Mutating a minibinder against a MaoC-like domain-containing protein

The target is a MaoC-like domain-containing protein from Alphaproteobacteria.

Target sequence: MTRSDTPFGPVSGPDMADWCALLNDDNQIHLTREAAEAAGFGPRRVNPGPANLAYLMSAFMADDPDREITAVDARFVGNVLEDDNLVARTDGDEATLLRDGAPVVTATFTFGEPE

Starting binder: SKKKLRKLRISLLFDEENEGLSKEERLKNFLKAIKEILIYFVFQLIKRLGLDKEEIKELLDELAEIMEEVEPEVREKYENGPDDNEITIEIEIN

Modelled complex:
């Protein structure tokens, strides 16, 4: 089995507004440090959870961008904060997004054959 | 065109992060994750085919149409399902 680690970050607080616009997400913990602090995360904006999956898809498809994904199983188990540094770890058809060594997203991808 | 259909099976679980959220907020999490997966496919197509601005707009319009078709299915499965934290759906992609 071959493991690959791809670093990402630091996570941009200002870029979260672009993510929110794309995802149609108006939750203020992604947009202001005040809201994030009120929710218990400190003065660091919280990345939209679904956007965290994008790190794994980017890392995984870099190995073979022509593979057709036919299934995605994604488990969102933690949060990513502004200024975090992340590692996207791929191992076969499995991927894990790590924040300081702890998983925040785990995913398994199923592939079909390209035509 | 849209003559060939591909099926994409998506299974999502939000561990502990759905605690304290309203049912509508939980549903939004599932829809956002599905949209993120589809947006990635759109970006992949843009890059591989070298699409111009008009072609990109057409793909984004198709994404919006897909999401409009997906939302009631996801809402029904979530509202009728036994598990507040997990959903599985199958989407047809052109």
């Amino acid at each position: 089995m071959t493991r690959s680690d791809t670093p990402f970050g630091p996570v941009s607080g200002p870029d979260m507004a672009d993510w929110c616009a794309l995802l149609n997400d108006d939750n203020q913990i992604h947009l202001t440090r005040e809201a994030a602090e009120a929710a218990g995360f400190g003065p660091r904006r919280v990345n939209p959870g679904p956007a965290n999956l994008a790190y794994l898809m980017s890392a995984f498809m870099a190995d073979d961008p022509d593979r057709e994904i036919t299934a995605v199983d994604a488990r969102f188990v933690g949060n990513v904060l502004e200024d975090d540094n992340l590692v996207a770890r791929t191992d076969g058809d499995e991927a894990t997004l790590l924040r300081d060594g702890a998983p925040v997203v785990t995913a398994t991808f199923t592939f079909g054959e390209p035509e | 065109s849209k003559k060939k259909l591909r099926k994409l099976r998506i299974s999502l679980l939000f561990d502990e992060e759905n605690e304290g959220l309203s049912k509508e907020e939980r549903l939004k999490n599932f829809l956002k994750a599905i949209k993120e997966i589809l947006i990635y496919f759109v970006f992949q197509l843009i890059k591989r085919l070298g699409l111009d601005k008009e072609e990109i707009k057409e793909l984004l319009d198709e994404l919006a149409e897909i999401m409009e078709e997906v939302e009631p299915e996801v809402r029904e499965k979530y509202e009728n399902g036994p598990d507040d934290n997990e959903i599985t759906i199958e989407i047809e992609i052109n």

All structures and changes in binding described here are computed predictions, and none has been checked by experiment.

1. Problem: Binder Arg9, in the first strand, makes backbone hydrogen bonds with target Thr70 and Val72 and touches Ala71. Binder Asp15, in the following loop, bonds likewise with target Phe76 and touches Val77. What does p.Arg9Thr + p.Asp15Trp do? Solution: The modelled interface deteriorates, and the starting binder remains the working design. The mutant cannot be placed reliably on the target, so contacts cannot explain the loss.

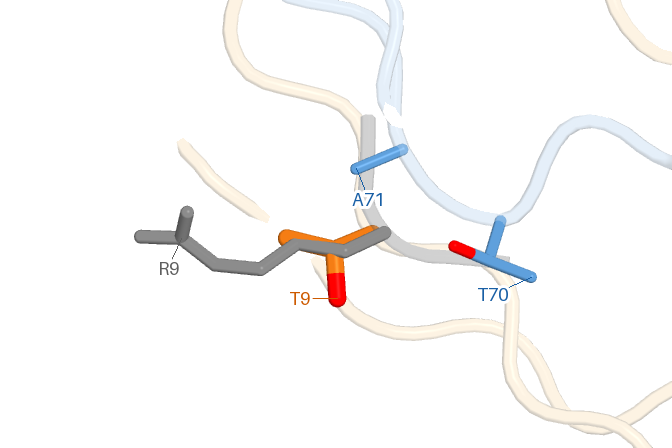
The p.Arg9Thr site near target Thr70 and Ala71, with the old side chain gray, the new one orange and target residues blue. Dashes in these pictures mark polar contacts in a single prediction; only those that persist from model to model count as bonds in the text.

2. Problem: Leu12, in the binder's first strand, only grazes target Ala74 and Phe76. How does p.Leu12Met fare? Solution: It is dropped because the modelled interface deteriorates, with no dependable binding arrangement. Branched leucine may support the strand better than flexible methionine does.

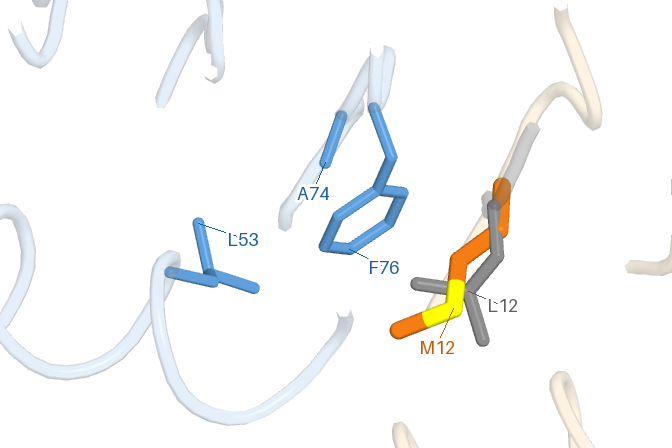
The p.Leu12Met site with target Leu53, Ala74 and Phe76.

3. Problem: In the binder's first helix, Lys35 hydrogen-bonds to the backbone of target Leu22, while Ile37 nestles against target Leu53, Met57 and Val72. What follows from p.Lys35Leu + p.Ile37Phe? Solution: The modelled interface deteriorates, and neither mutation is kept. The mutant's placement is uncertain. Leucine cannot make lysine's side-chain hydrogen bond, and phenylalanine may crowd the hydrophobic patch, so either could be responsible.

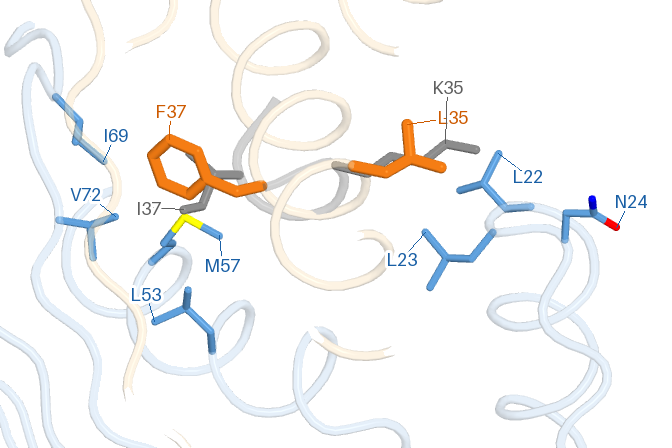
The p.Lys35Leu + p.Ile37Phe sites with target Leu22, Leu53, Met57 and Val72.

4. Problem: Binder Asp15 meets target Phe76 and Val77, and Tyr40, on the binder helix, lies against target Met57 and Met61. What about p.Asp15Arg + p.Tyr40Phe? Solution: The modelled interface holds level, and the working design stands. Arg15 keeps the backbone bond but loses Val77, while Phe40 retains both methionines, suggesting that the tyrosine hydroxyl contributes little.

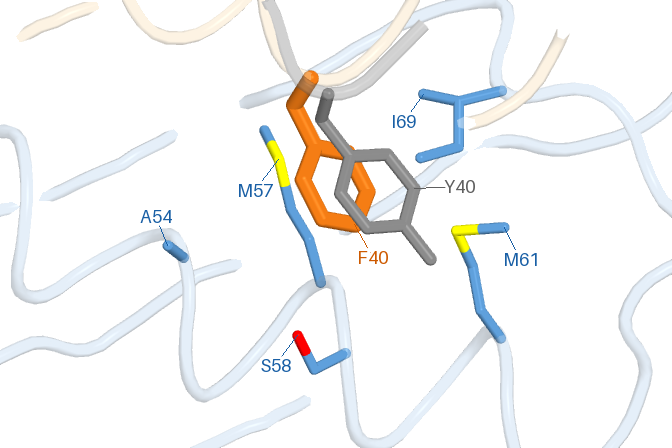
The p.Tyr40Phe site with target Met57 and Met61.

5. Problem: Beside binder Tyr40 and its two target methionines, binder Phe41 rests on target Ile69. What happens with p.Tyr40Met + p.Phe41Lys? Solution: The modelled interface improves, and this mutant becomes the working design. Met40 reaches target Ala54 and Ser58 as well as Met57 and Met61. Lys41 forms a salt bridge with target Glu68 and a hydrogen bond to the Ile69 backbone, although binder Glu86 loses its bridge to target Arg75. A more adaptable hydrophobic chain and new polar pairing may both help, but their effects cannot be separated.

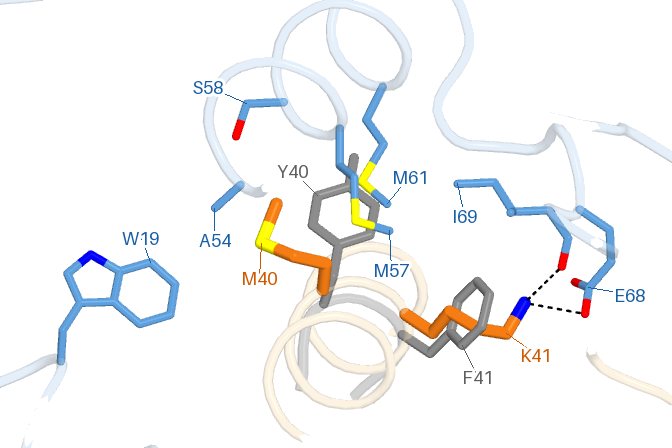
The p.Tyr40Met + p.Phe41Lys sites with target Ala54, Met57, Ser58, Met61, Glu68 and Ile69.

6. Problem: Binder strand residue Leu13 pairs with the backbones of target Ala74 and Phe76 and touches Arg75. Binder loop residue Glu17 touches target Val77 and bonds to the Gly78 backbone. What does p.Leu13Asp + p.Glu17Trp bring? Solution: Little changes in the quality of the modelled interface, so the pair is set aside. Asp13 preserves leucine's contacts, and Trp17 meets target Gly49 and Phe76 and hydrogen-bonds to Asn79. Binder Asp15, however, loses its hold on Phe76 and Val77, perhaps cancelling any gain.

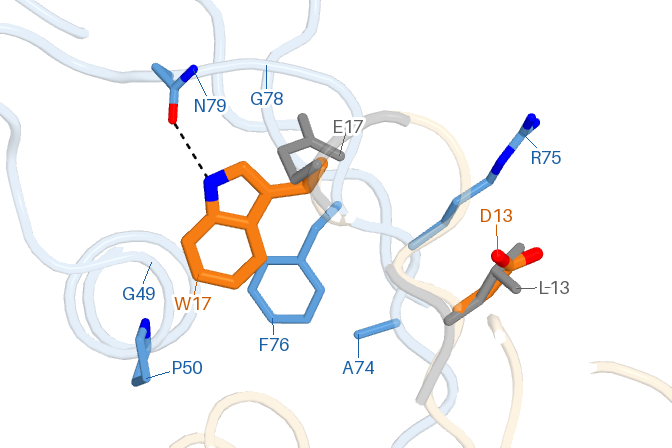
The p.Leu13Asp + p.Glu17Trp sites with target Gly49, Arg75, Phe76 and Asn79.

7. Problem: Binder strand residue Leu8 touches target Thr70, and binder Ile37 sits against target Leu53, Met57 and Val72. What comes of exchanging isomers through p.Leu8Ile + p.Ile37Leu? Solution: The modelled interface deteriorates sharply, and the mutant is discarded. No trustworthy complex emerges. Since size and hydrophobicity are conserved, side-chain branching probably matters at one or both sites.

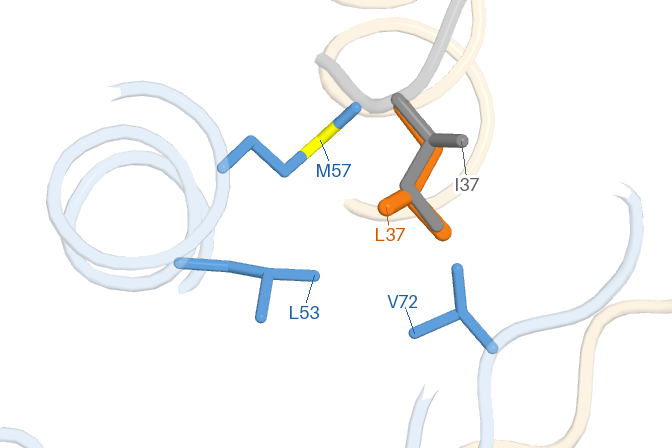
The p.Ile37Leu site with target Leu53, Met57 and Val72.

8. Problem: Binder Leu13 runs alongside target Ala74, Arg75 and Phe76, while Ala33, on the binder helix, touches target Pro50 and Phe76. How does p.Leu13Thr + p.Ala33Ile turn out? Solution: Both mutations enter the working design, as the modelled interface improves. Each position keeps its partners, so contacts alone do not explain the gain. Threonine suits strands, and isoleucine may fill the space by Pro50 and Phe76 more fully, but neither is tested alone.

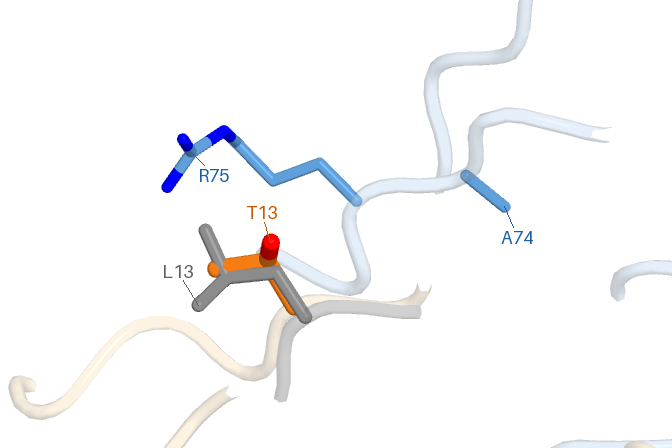
The p.Leu13Thr site with target Ala74 and Arg75.

9. Problem: Binder Asp15 bonds to the backbone of target Phe76 and touches Val77. What does lengthening it with p.Asp15Glu do? Solution: The modelled interface is about as good as before, and aspartate stays. Glu15 keeps those contacts and adds a salt bridge to target Arg75, which may be too exposed to water to count for much.

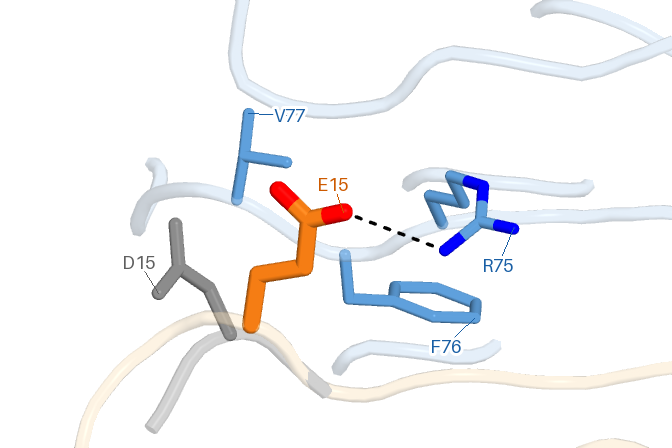
The p.Asp15Glu site with target Arg75, Phe76 and Val77.

10. Problem: On the binder helix, Ile37 contacts target Leu53, Met57 and Val72, and Ile39 contacts target Leu22. What is the effect of p.Ile37Pro + p.Ile39Leu? Solution: A large deterioration of the modelled interface rules this mutant out. Pro37 loses Leu53, and Leu39 only brushes target Leu22 and Leu23. Proline lacks the backbone hydrogen that a helix needs, making it the likelier cause, though the pairing leaves that unproven.

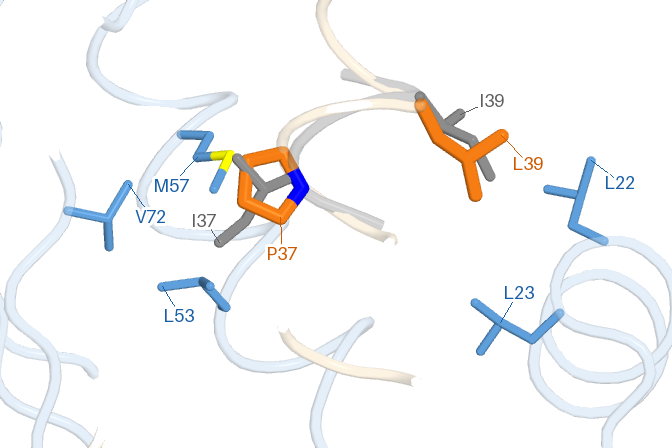
The p.Ile37Pro + p.Ile39Leu sites with target Leu22, Leu23, Leu53, Met57 and Val72.

11. Problem: Binder Arg9 pairs with target Thr70 and Val72 and touches Ala71, while binder helix residue Phe43 scarcely reaches target Met61. What about p.Arg9Val + p.Phe43Met? Solution: The modelled interface neither improves nor deteriorates appreciably, leaving the working design as it is. Val9 loses Ala71 but keeps the backbone bonds, and Met43 has no lasting target contact. Position 9 seems to work mainly through its backbone.

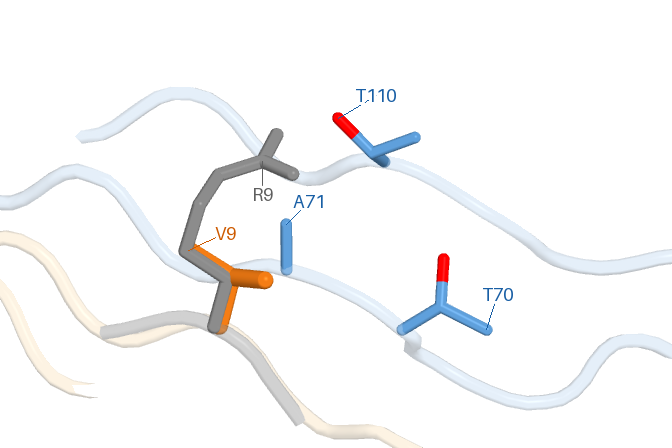
The p.Arg9Val site with target Thr70, Ala71 and Thr110.

12. Problem: Glu36, on the binder helix, touches target Trp19, Pro50 and Ala54 and hydrogen-bonds to the Ala54 backbone. What does p.Glu36Ala do? Solution: The modelled interface improves, and alanine joins the working design. Ala36 keeps Trp19 and Pro50 but gives up Ala54, while binder Ile39 and Met40 now reach Trp19. Burying a charge in this hydrophobic area probably costs more than the hydrogen bond repays, and a small, helix-favoring residue may let its neighbors settle closer.

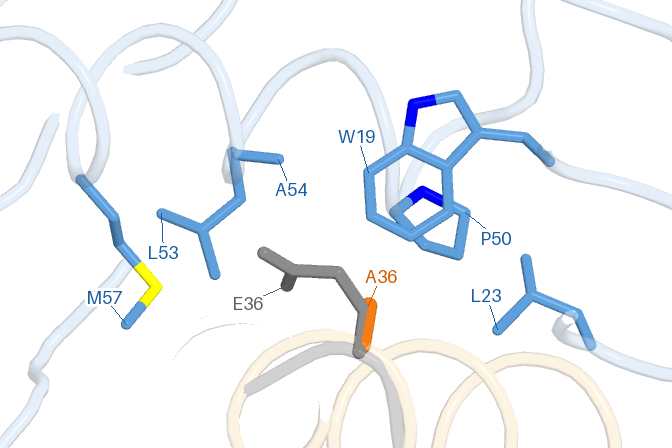
The p.Glu36Ala site with target Trp19, Pro50 and Ala54.

13. Problem: Binder Glu17 touches target Val77 and Gly78, bonding to the latter's backbone. How does the loop respond to p.Glu17Pro? Solution: The modelled interface holds steady, and the mutation is not adopted. Pro17 merely skims target Phe76 and Asn79, so the glutamate's contacts appear dispensable.

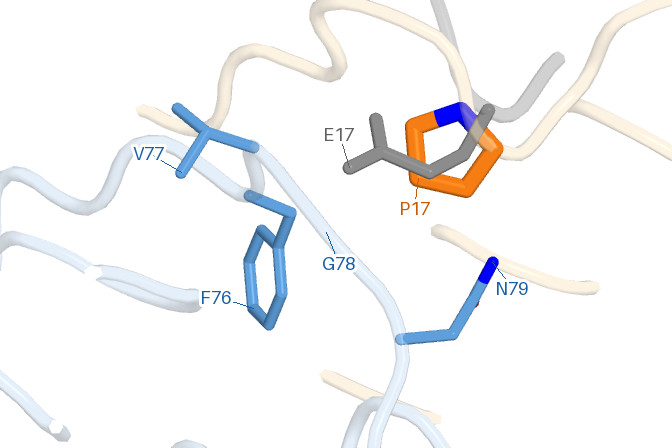
The p.Glu17Pro site with target Phe76, Val77, Gly78 and Asn79.

14. Problem: Lys32, on the binder helix, forms a salt bridge with target Asp25. What follows from p.Lys32Arg? Solution: With the modelled interface essentially level, lysine stays. Arg32 touches target Leu23 and Asp25 and bonds to the Asn24 backbone, but the salt bridge goes, and binder Ile39 loses target Leu22. The trade appears even.

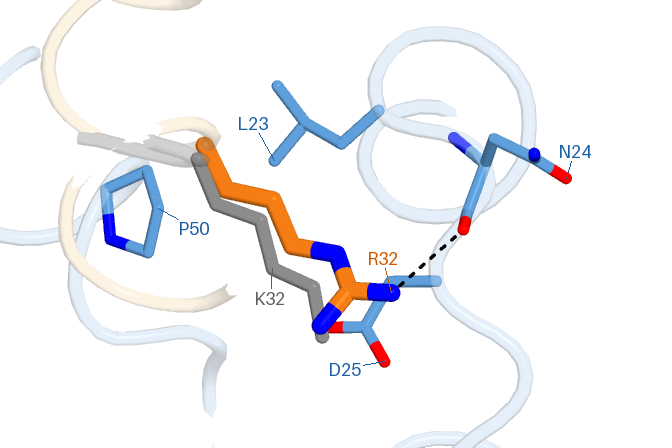
The p.Lys32Arg site with target Leu23, Asn24 and Asp25.

15. Problem: Binder Lys32 pairs with target Asp25, and Arg48, farther along the binder helix, touches target Asp66 and bonds to its backbone. What happens with p.Lys32Arg + p.Arg48Leu? Solution: The modelled interface is comparable, and neither mutation is carried forward. Arg32 again meets target Leu23, Asn24 and Asp25, while Leu48 touches Asp66 without the hydrogen bond, which therefore seems to matter little.

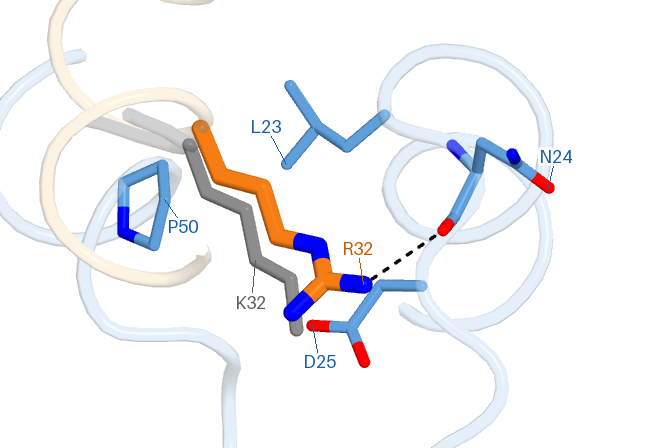
The p.Lys32Arg site with target Leu23, Asn24, Asp25 and Pro50.

16. Problem: Binder Asp15 by now forms its own salt bridge with target Arg75, besides meeting Phe76 and Val77, and binder Arg48 bonds to target Asp66. How does p.Asp15Glu + p.Arg48Leu fare? Solution: The modelled interface shows no clear shift, so the working design stands. Glu15 reproduces aspartate's contacts, Leu48 lies against target Pro65 and Asp66, and binder Met40 loses target Met61. Both mutated sites appear tolerant.

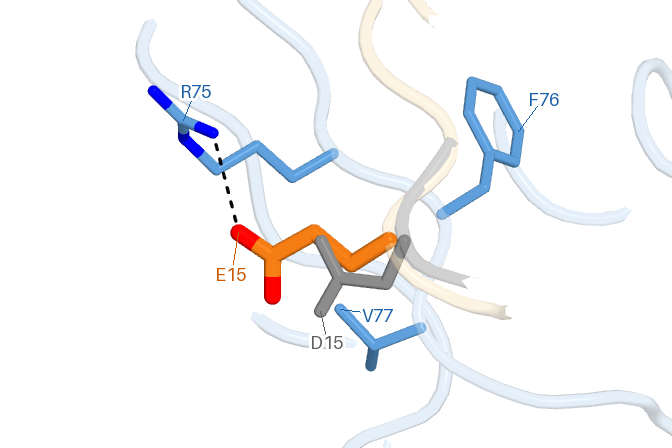
The p.Asp15Glu site with target Arg75, Phe76 and Val77.

The best design is mutant 12, carrying p.Leu13Thr + p.Ala33Ile + p.Glu36Ala + p.Tyr40Met + p.Phe41Lys. Its modelled interface improves greatly on the start and is predicted with confidence.

Final binder: SKKKLRKLRISLTFDEENEGLSKEERLKNFLKIIKAILIMKVFQLIKRLGLDKEEIKELLDELAEIMEEVEPEVREKYENGPDDNEITIEIEIN

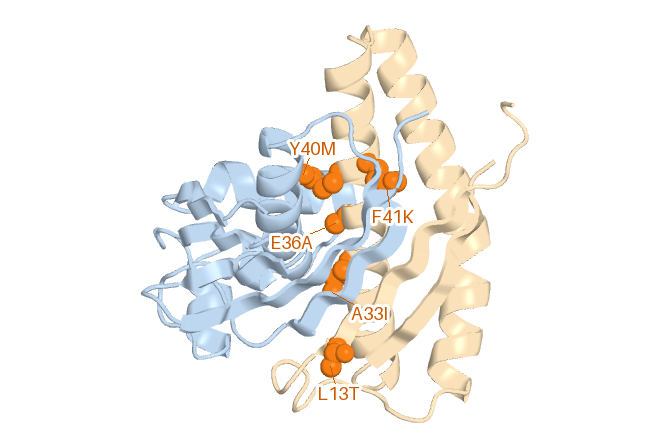
The final complex, with the target pale blue, the binder pale orange and side chains that differ from the start as orange spheres.

What does this target want from a binder? The predictions favor a strand that pairs, through the backbones of binder positions 9, 11 and 13 and loop position 15, with target Thr70, Val72, Ala74 and Phe76. Several side chains are tolerated along this edge, with threonine at 13 in the best design, but leucine is preferred to methionine at 12 despite its slight contact.

They also favor a helix with a closely fitted hydrophobic face: Ile33 against target Pro50 and Phe76, a small uncharged Ala36 by target Trp19, Ile37 against target Leu53, Met57 and Val72, and flexible Met40 between target Trp19 and Met61. Binder Lys32 and Lys41 flank this face and pair with target Asp25 and Glu68, respectively. Of the retained mutations, only p.Glu36Ala is tested alone.

The predictions argue against glutamate at binder position 36 and against replacing Ile37, since every mutant altering it deteriorates, although each carries a second mutation. Reworking the contacts of binder positions 15, 17, 32 and 48 brings no predicted gain in the mutants tried.